Target, a BPSL0067 family protein from Pseudomonadota: MRHILANATTYSRKRFPNAKGHTECVEFIRQTLNAPNTAVWREGMKIVKVAPGQTDPVPPGTAIATFVGGRYPQHGSTGKHAAIYLGQDASGIQVMDQWNSQNQVRRRTIYWHPHSGGLSNDANAFSVIEW

Starting nanobody, numbered sequentially along the chain: QVQLQESGGGLVQAGGSLRLSCAASEHNESIFSYGWFRQAPGKEREFVAAIGAFSGSTYYADSVKGRFTISRDNAKRTQYLQMSSLKPEDTAVYYCAALLASLRYGKPAAYAYWGQGTQVTVSS

Folding the sequences together gives this model.
Amino acid sequence: MRHILANATTYSRKRFPNAKGHTECVEFIRQTLNAPNTAVWREGMKIVKVAPGQTDPVPPGTAIATFVGGRYPQHGSTGKHAAIYLGQDASGIQVMDQWNSQNQVRRRTIYWHPHSGGLSNDANAFSVIEW
Amino acid sequence: QVQLQESGGGLVQAGGSLRLSCAASEHNESIFSYGWFRQAPGKEREFVAAIGAFSGSTYYADSVKGRFTISRDNAKRTQYLQMSSLKPEDTAVYYCAALLASLRYGKPAAYAYWGQGTQVTVSS
Repeated sequence: MRHILANATTYSRKRFPNAKGHTECVEFIRQTLNAPNTAVWREGMKIVKVAPGQTDPVPPGTAIATFVGGRYPQHGSTGKHAAIYLGQDASGIQVMDQWNSQNQVRRRTIYWHPHSGGLSNDANAFSVIEW
Repeated sequence: QVQLQESGGGLVQAGGSLRLSCAASEHNESIFSYGWFRQAPGKEREFVAAIGAFSGSTYYADSVKGRFTISRDNAKRTQYLQMSSLKPEDTAVYYCAALLASLRYGKPAAYAYWGQGTQVTVSS
């Protein structure tokens, strides 16, 4: 079952730290959607570029993440990220997300053609989170 | 609620240029894009151009490609439609609008906020 955060843009500049005070990306999802441990997360619908004028099958507010083999990575620091999907355009997807150095939730574009490496910056690497 | 106000309409000779402006009353992070539509007497409202509120991606109706340019100044919360090589067929009321949904740039029914319109008249 996919999960949708109502009024996702109202979370701009809010902080969701873990017990150690770190604003990791998954804490935004865990704390706002009461999400279970990430080991339980399963890969849902892949985020794909949709032609202009078509209906986006993924609603605004949907929780999304990067997956490997249908699972959220449990080890390492690269290739994993979680965010709240707002929609897409020709440049990429629009999300609300946080991470430690950003230190708060912000809206950003994750591009179809990323400027730098890493799957967290590649719109093609994301799928809907199911649990 | 976002209020949209168009300006810059008027009478211009064929071949001339005109710049329309649309100011938003406030910044709204839920807006995906801003669009321009136009409506001539006896015709349906038609899509002209759109610009992504965050990404800056631009989209144009085929009838205006190469002649019109949409742009946005985020600091002023204002988008612009630069119209060049104007033709009598461009005569219409031009409306600014704001879209809360992705990908539906050309669909008037998808737009949540509308301005009151500004008249553009192109004489031959």

All structures and outcomes here come from model predictions rather than experiments.

## Position 104

Q: What does lysine in place of the nanobody's Arg104, in CDR3, do?

A: The design is expected to be a stronger binder and becomes the running best. Arginine only grazes the target's Thr55, and lysine holds no steady contact, so the contacts don't explain the gain.

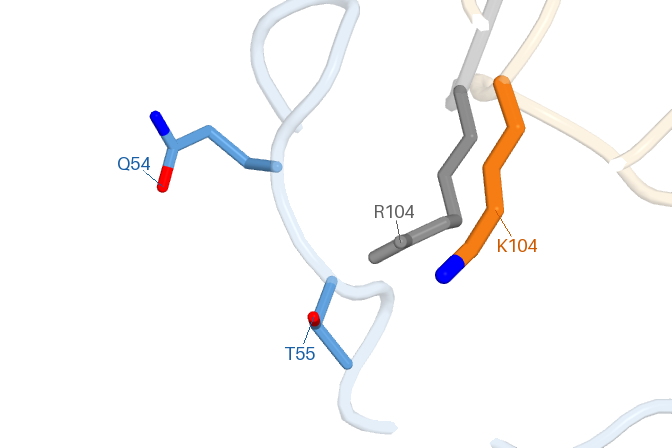
Lysine in place of Arg104 near target Gln54 and Thr55, with the old side chain gray, the new one orange and the target blue. Here and below, any dashes link polar atoms that lie close in one sampled model; some don't hold up in repeat predictions, and the text doesn't count them.

## Positions 32 and 54

Q: What about glycine in place of Phe32 (CDR1) and tyrosine in place of Phe54 (CDR2)?

A: A much weaker binder is expected, with no reliable pose. Phe32 lies against the target's Leu86, Gly87 and Gln94, and Phe54 against its Arg107. Glycine removes a whole ring, a plausible cost, though tyrosine may share the blame.

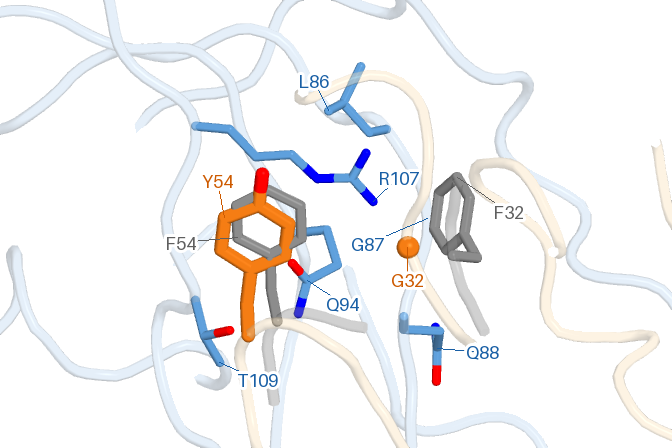
Glycine at 32 and tyrosine at 54, with target Leu86, Gln94 and Arg107.

## Positions 31 and 32

Q: How does CDR1 take threonine in place of Ile31 and leucine in place of Phe32?

A: This design is expected to be a far weaker binder, and its placement is uncertain. Ile31 hydrogen-bonds through its backbone to the target's Arg107. Threonine might disturb that arrangement, or leucine might cover the target's strand less well than a flat ring.

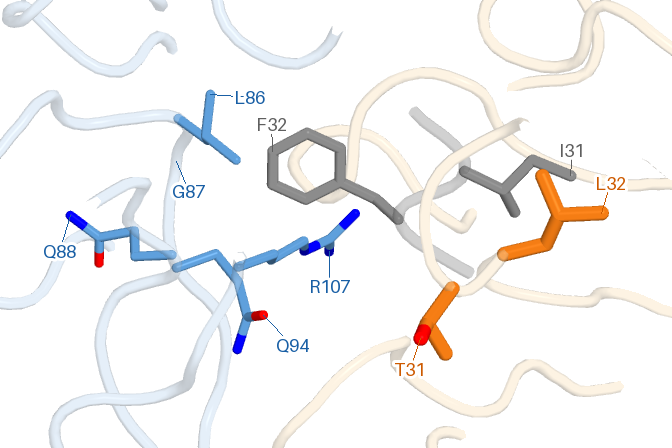
Threonine at 31 and leucine at 32, overlaid on the earlier pose near target Leu86, Gln94 and Arg107.

## Positions 54 and 57

Q: What happens in CDR2 with glutamine in place of Phe54 and tryptophan in place of Ser57?

A: Predicted binding is about the same, and the running best stays. Glutamine only brushes the target's Gln94, Arg107 and Thr109. Tryptophan trades serine's hydrogen bonds to target Ser91 for packing against Asp89 and Ala90, while the nanobody's Tyr59 loses its bond to Ala90. Gains and losses may cancel.

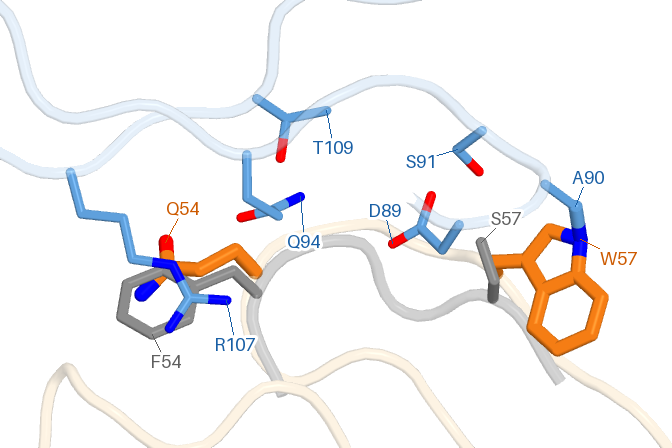
Glutamine at 54 and tryptophan at 57, with target Asp89, Ala90 and Arg107.

## Positions 55 and 59

Q: And lysine in place of Ser55, with tryptophan in place of Tyr59?

A: The pair is expected to make a much weaker binder, with no dependable pose. In CDR2, Ser55 hydrogen-bonds to the target's Asp89, and Tyr59 to the backbone of its Ala90. Both hydroxyls go, and bulkier replacements may not fit, even though lysine's charge complements aspartate.

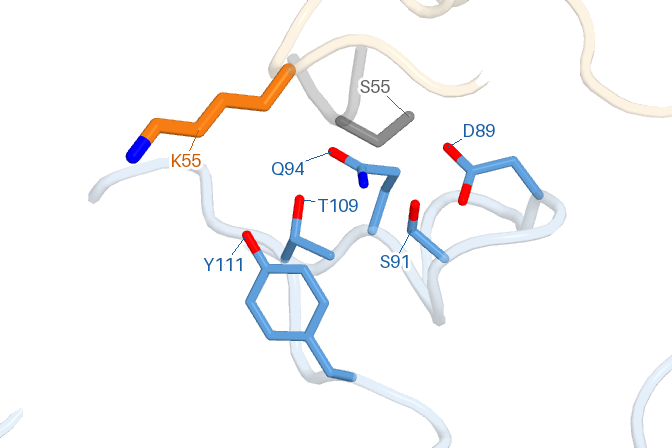
Lysine at 55, overlaid on the earlier pose near target Asp89 and Gln94.

## Positions 59 and 103

Q: What comes of asparagine in place of Tyr59 and phenylalanine in place of Leu103?

A: Expect a far weaker binder, which the model cannot place with confidence. Leu103, in CDR3, nestles among the target's Val50, Pro52, Asp56 and Gln88. A rigid ring may fit poorly there, or asparagine may be too short to reach target Ala90.

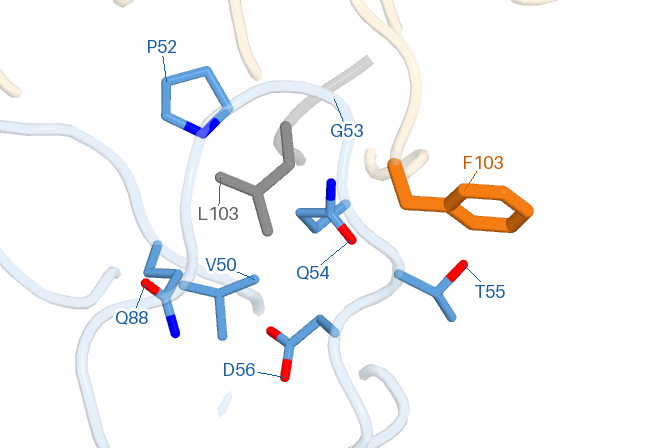
Phenylalanine at 103, overlaid on the earlier pose near target Val50, Asp56 and Gln88.

## Position 30

Q: Does aspartate in place of Ser30, in CDR1, matter?

A: An equally strong binder is expected, so the swap is set aside. Both side chains can accept a hydrogen bond, and both bond to Thr9 on a target helix. The nanobody's Phe32 adds contact with target Gln88, without evident benefit.

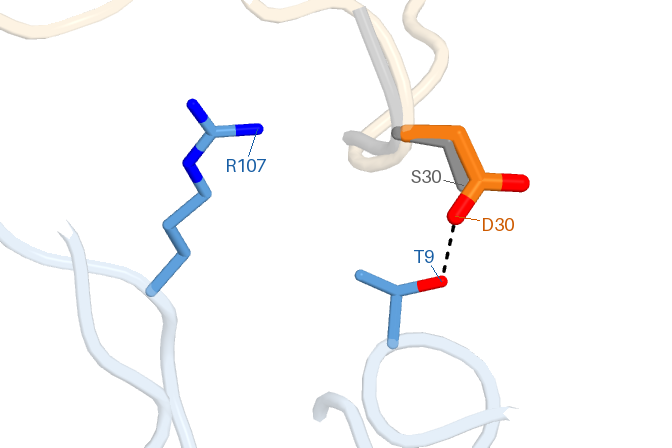
Aspartate at 30, with target Thr9 and Arg107.

## Positions 104 and 110

Q: How do tyrosine in place of Lys104 and serine in place of Ala110 fare?

A: The result is expected to be a much weaker binder, lacking a trustworthy pose. Neither CDR3 position touches the target steadily in the running best, so the contacts offer no explanation.

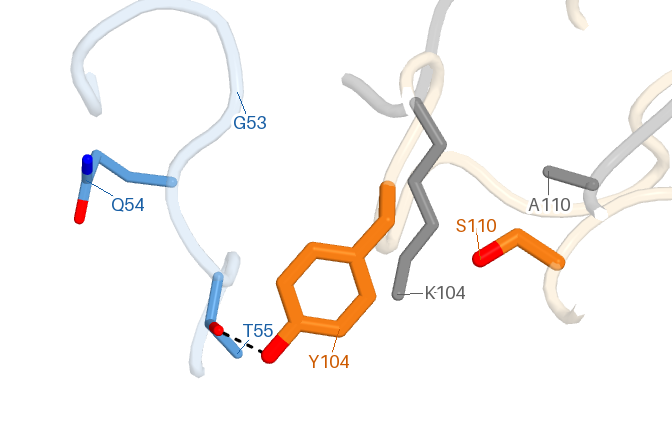
Tyrosine at 104 and serine at 110, with target Gly53, Gln54 and Thr55.

## Positions 30 and 57

Q: What if aspartate in place of Ser30 comes with valine in place of Ser57?

A: Together they are expected to make a stronger binder, and both join Lys104 in the running best. Aspartate keeps the bond to target Thr9, while valine rests against target Ser91 instead of hydrogen-bonding to it. The nanobody's Phe32 gains contact with target Gln88, and its Lys104 with target Gly53. Since aspartate alone changes little, valine appears to make the difference, at least in this pairing.

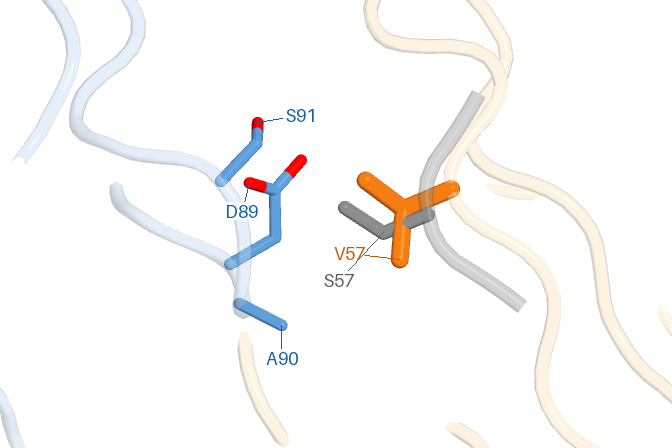
Valine at 57, with target Asp89, Ala90 and Ser91.

## Positions 29 and 32

Q: What do arginine in place of Glu29 and tryptophan in place of Phe32 bring to CDR1?

A: A stronger binder is expected, and both swaps enter the running best. Arginine loses glutamate's hydrogen bond to target Ser12 but keeps the contact with Thr9 and the backbone bond to Arg107. Tryptophan covers the target's Gly87, Gln88 and Gln94 and also reaches Leu86. Glycine's lack of a side chain may leave room for this broad ring, though neither swap is tested alone.

Elsewhere, the nanobody's Lys104 gains a hydrogen bond to target Thr55, while its Val57, Tyr59 and Ser102 lose some packing.

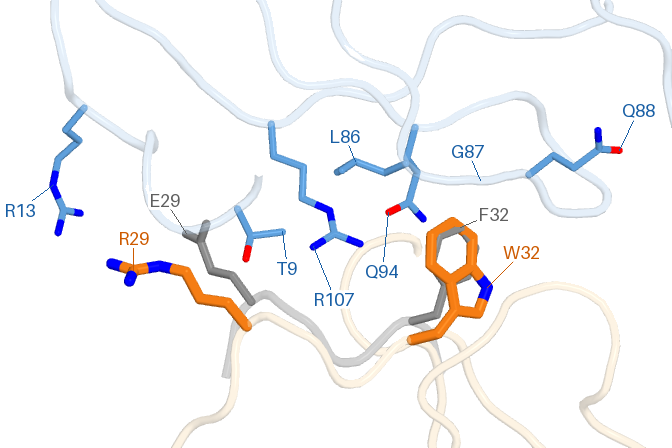
Arginine at 29 and tryptophan at 32, with target Thr9, Leu86, Gly87 and Arg107.

## Position 104

Q: What does tyrosine in place of Lys104 do by itself?

A: This is expected to be a weaker binder. Lysine now hydrogen-bonds to the target's Thr55 and the backbone of Gly53, whereas tyrosine only leans on Gly53 and Gln54. New contact between the nanobody's Leu103 and target Pro52 apparently cannot make up for those bonds.

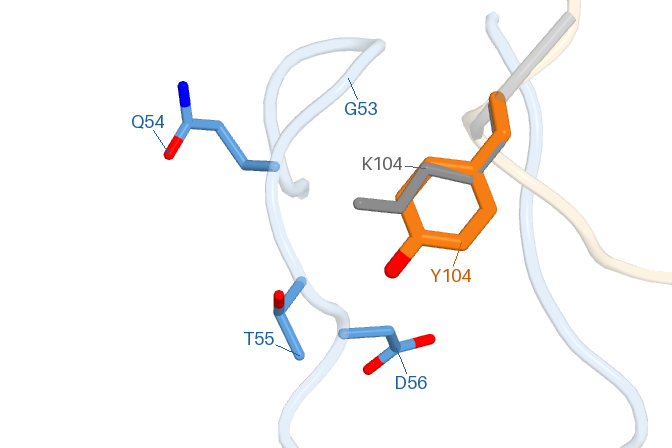
Tyrosine at 104, with target Gly53, Gln54 and Thr55.

## Positions 30 and 55

Q: How about serine in place of Asp30 and methionine in place of Ser55?

A: The prediction is a far weaker binder with no settled pose. Serine at 30 bonds to target Thr9 in earlier designs, so suspicion falls on methionine, which is longer than Ser55 and cannot donate its hydrogen bond to target Asp89.

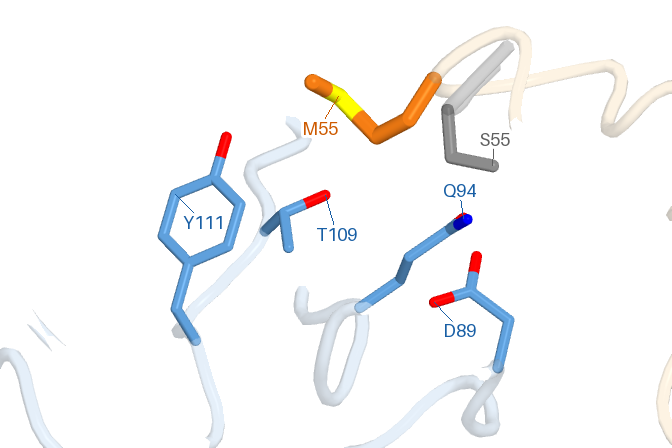
Methionine at 55, overlaid on the earlier pose near target Asp89 and Gln94.

## Positions 29 and 103

Q: What follows from glycine in place of Arg29 and phenylalanine in place of Leu103?

A: These swaps are expected to give a much weaker binder. Glycine loses the contacts with target Thr9 and Arg107. Phenylalanine sits against target Thr55 and Asp56, giving up Val50, Gln88 and leucine's backbone bond to Gly53. The nanobody's Lys104 also loses both hydrogen bonds, although its Val57 gains contact with target Asp89. With two loops disturbed, either swap could be responsible.

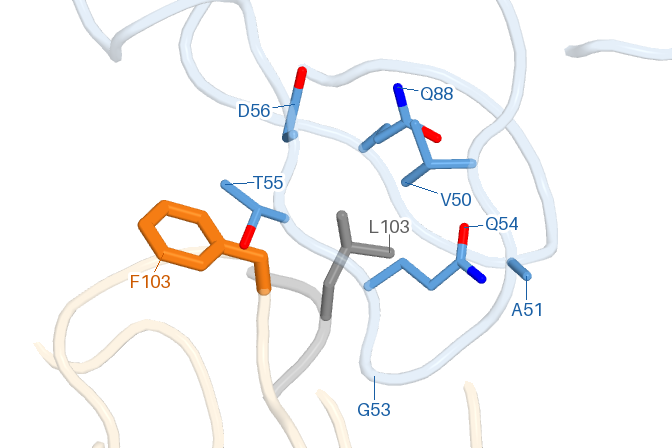
Phenylalanine at 103, with target Val50, Thr55, Asp56 and Gln88.

## Position 54

Q: What is the effect of threonine in place of Phe54?

A: A far weaker binder is expected, and no convincing pose emerges. Phe54 now lies against the target's Gln94, Arg107 and Arg108. Aromatic faces pair well with arginine and glutamine, and small threonine probably cannot supply that surface.

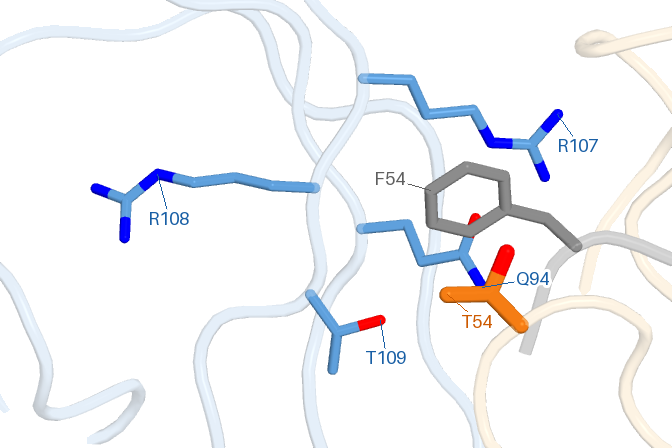
Threonine at 54, with target Gln94, Arg107 and Arg108.

## Position 54 again

Q: And leucine in place of Phe54?

A: The design is expected to be a much weaker binder. Leucine still touches target Gln94 and Arg107 but misses Arg108, suggesting that hydrophobicity alone is not enough here. Glutamine's earlier tolerance comes in a different background, alongside Trp57.

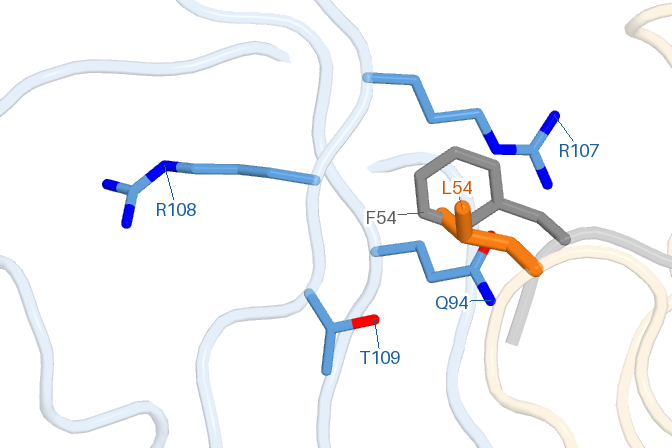
Leucine at 54, with target Gln94, Arg107 and Arg108.

## Positions 32 and 54

Q: What about leucine in place of Trp32 together with leucine in place of Phe54?

A: Expect a far weaker binder, with its placement unresolved. The swaps remove the rings that flank target Gln94. Leucine at 54 is already very costly alone, so the share of position 32 is unclear.

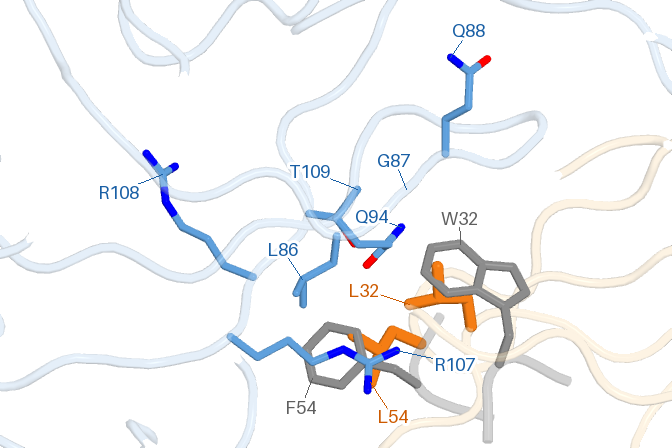
Leucines at 32 and 54, with target Leu86, Gln94 and Arg107.

## What this target wants

The best design carries Arg29, Asp30, Trp32, Val57 and Lys104. It has a confidently modelled interface and is expected to be a far stronger binder than the start.

Final sequence: QVQLQESGGGLVQAGGSLRLSCAASEHNRDIWSYGWFRQAPGKEREFVAAIGAFSGVTYYADSVKGRFTISRDNAKRTQYLQMSSLKPEDTAVYYCAALLASLKYGKPAAYAYWGQGTQVTVSS

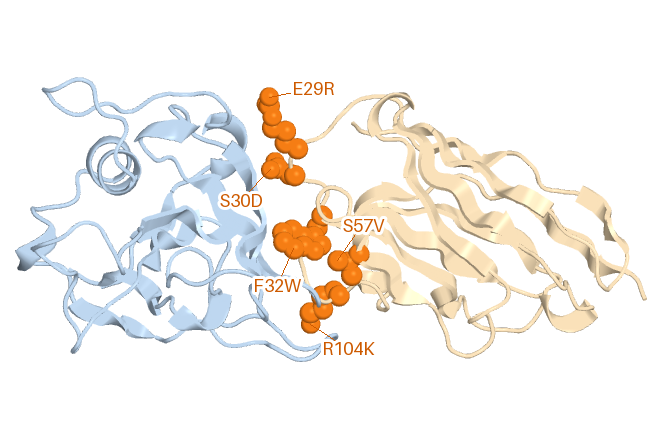
The final complex, with the target pale blue, the nanobody pale orange and the changed side chains as orange spheres.

The predictions favor two aromatic anchors on the nanobody: tryptophan at 32 over the target's Leu86 to Gln88 and Gln94, and phenylalanine at 54 against its Gln94, Arg107 and Arg108. In CDR3, they favor leucine at 103 among target Val50, Asp56 and Gln88, and lysine at 104 bonding to target Gly53 and Thr55.

Around these, the favored design keeps Ser55 bonded to target Asp89, Tyr59 to target Ala90, and Arg29's backbone to target Arg107. Position 30 takes serine or aspartate as a partner for target Thr9, and valine suits 57.

Single swaps argue against threonine or leucine at 54 and tyrosine at 104. Paired swaps argue, less directly, against glycine at 29, smaller side chains at 32, long ones at 55, replacing Tyr59, and phenylalanine at 103.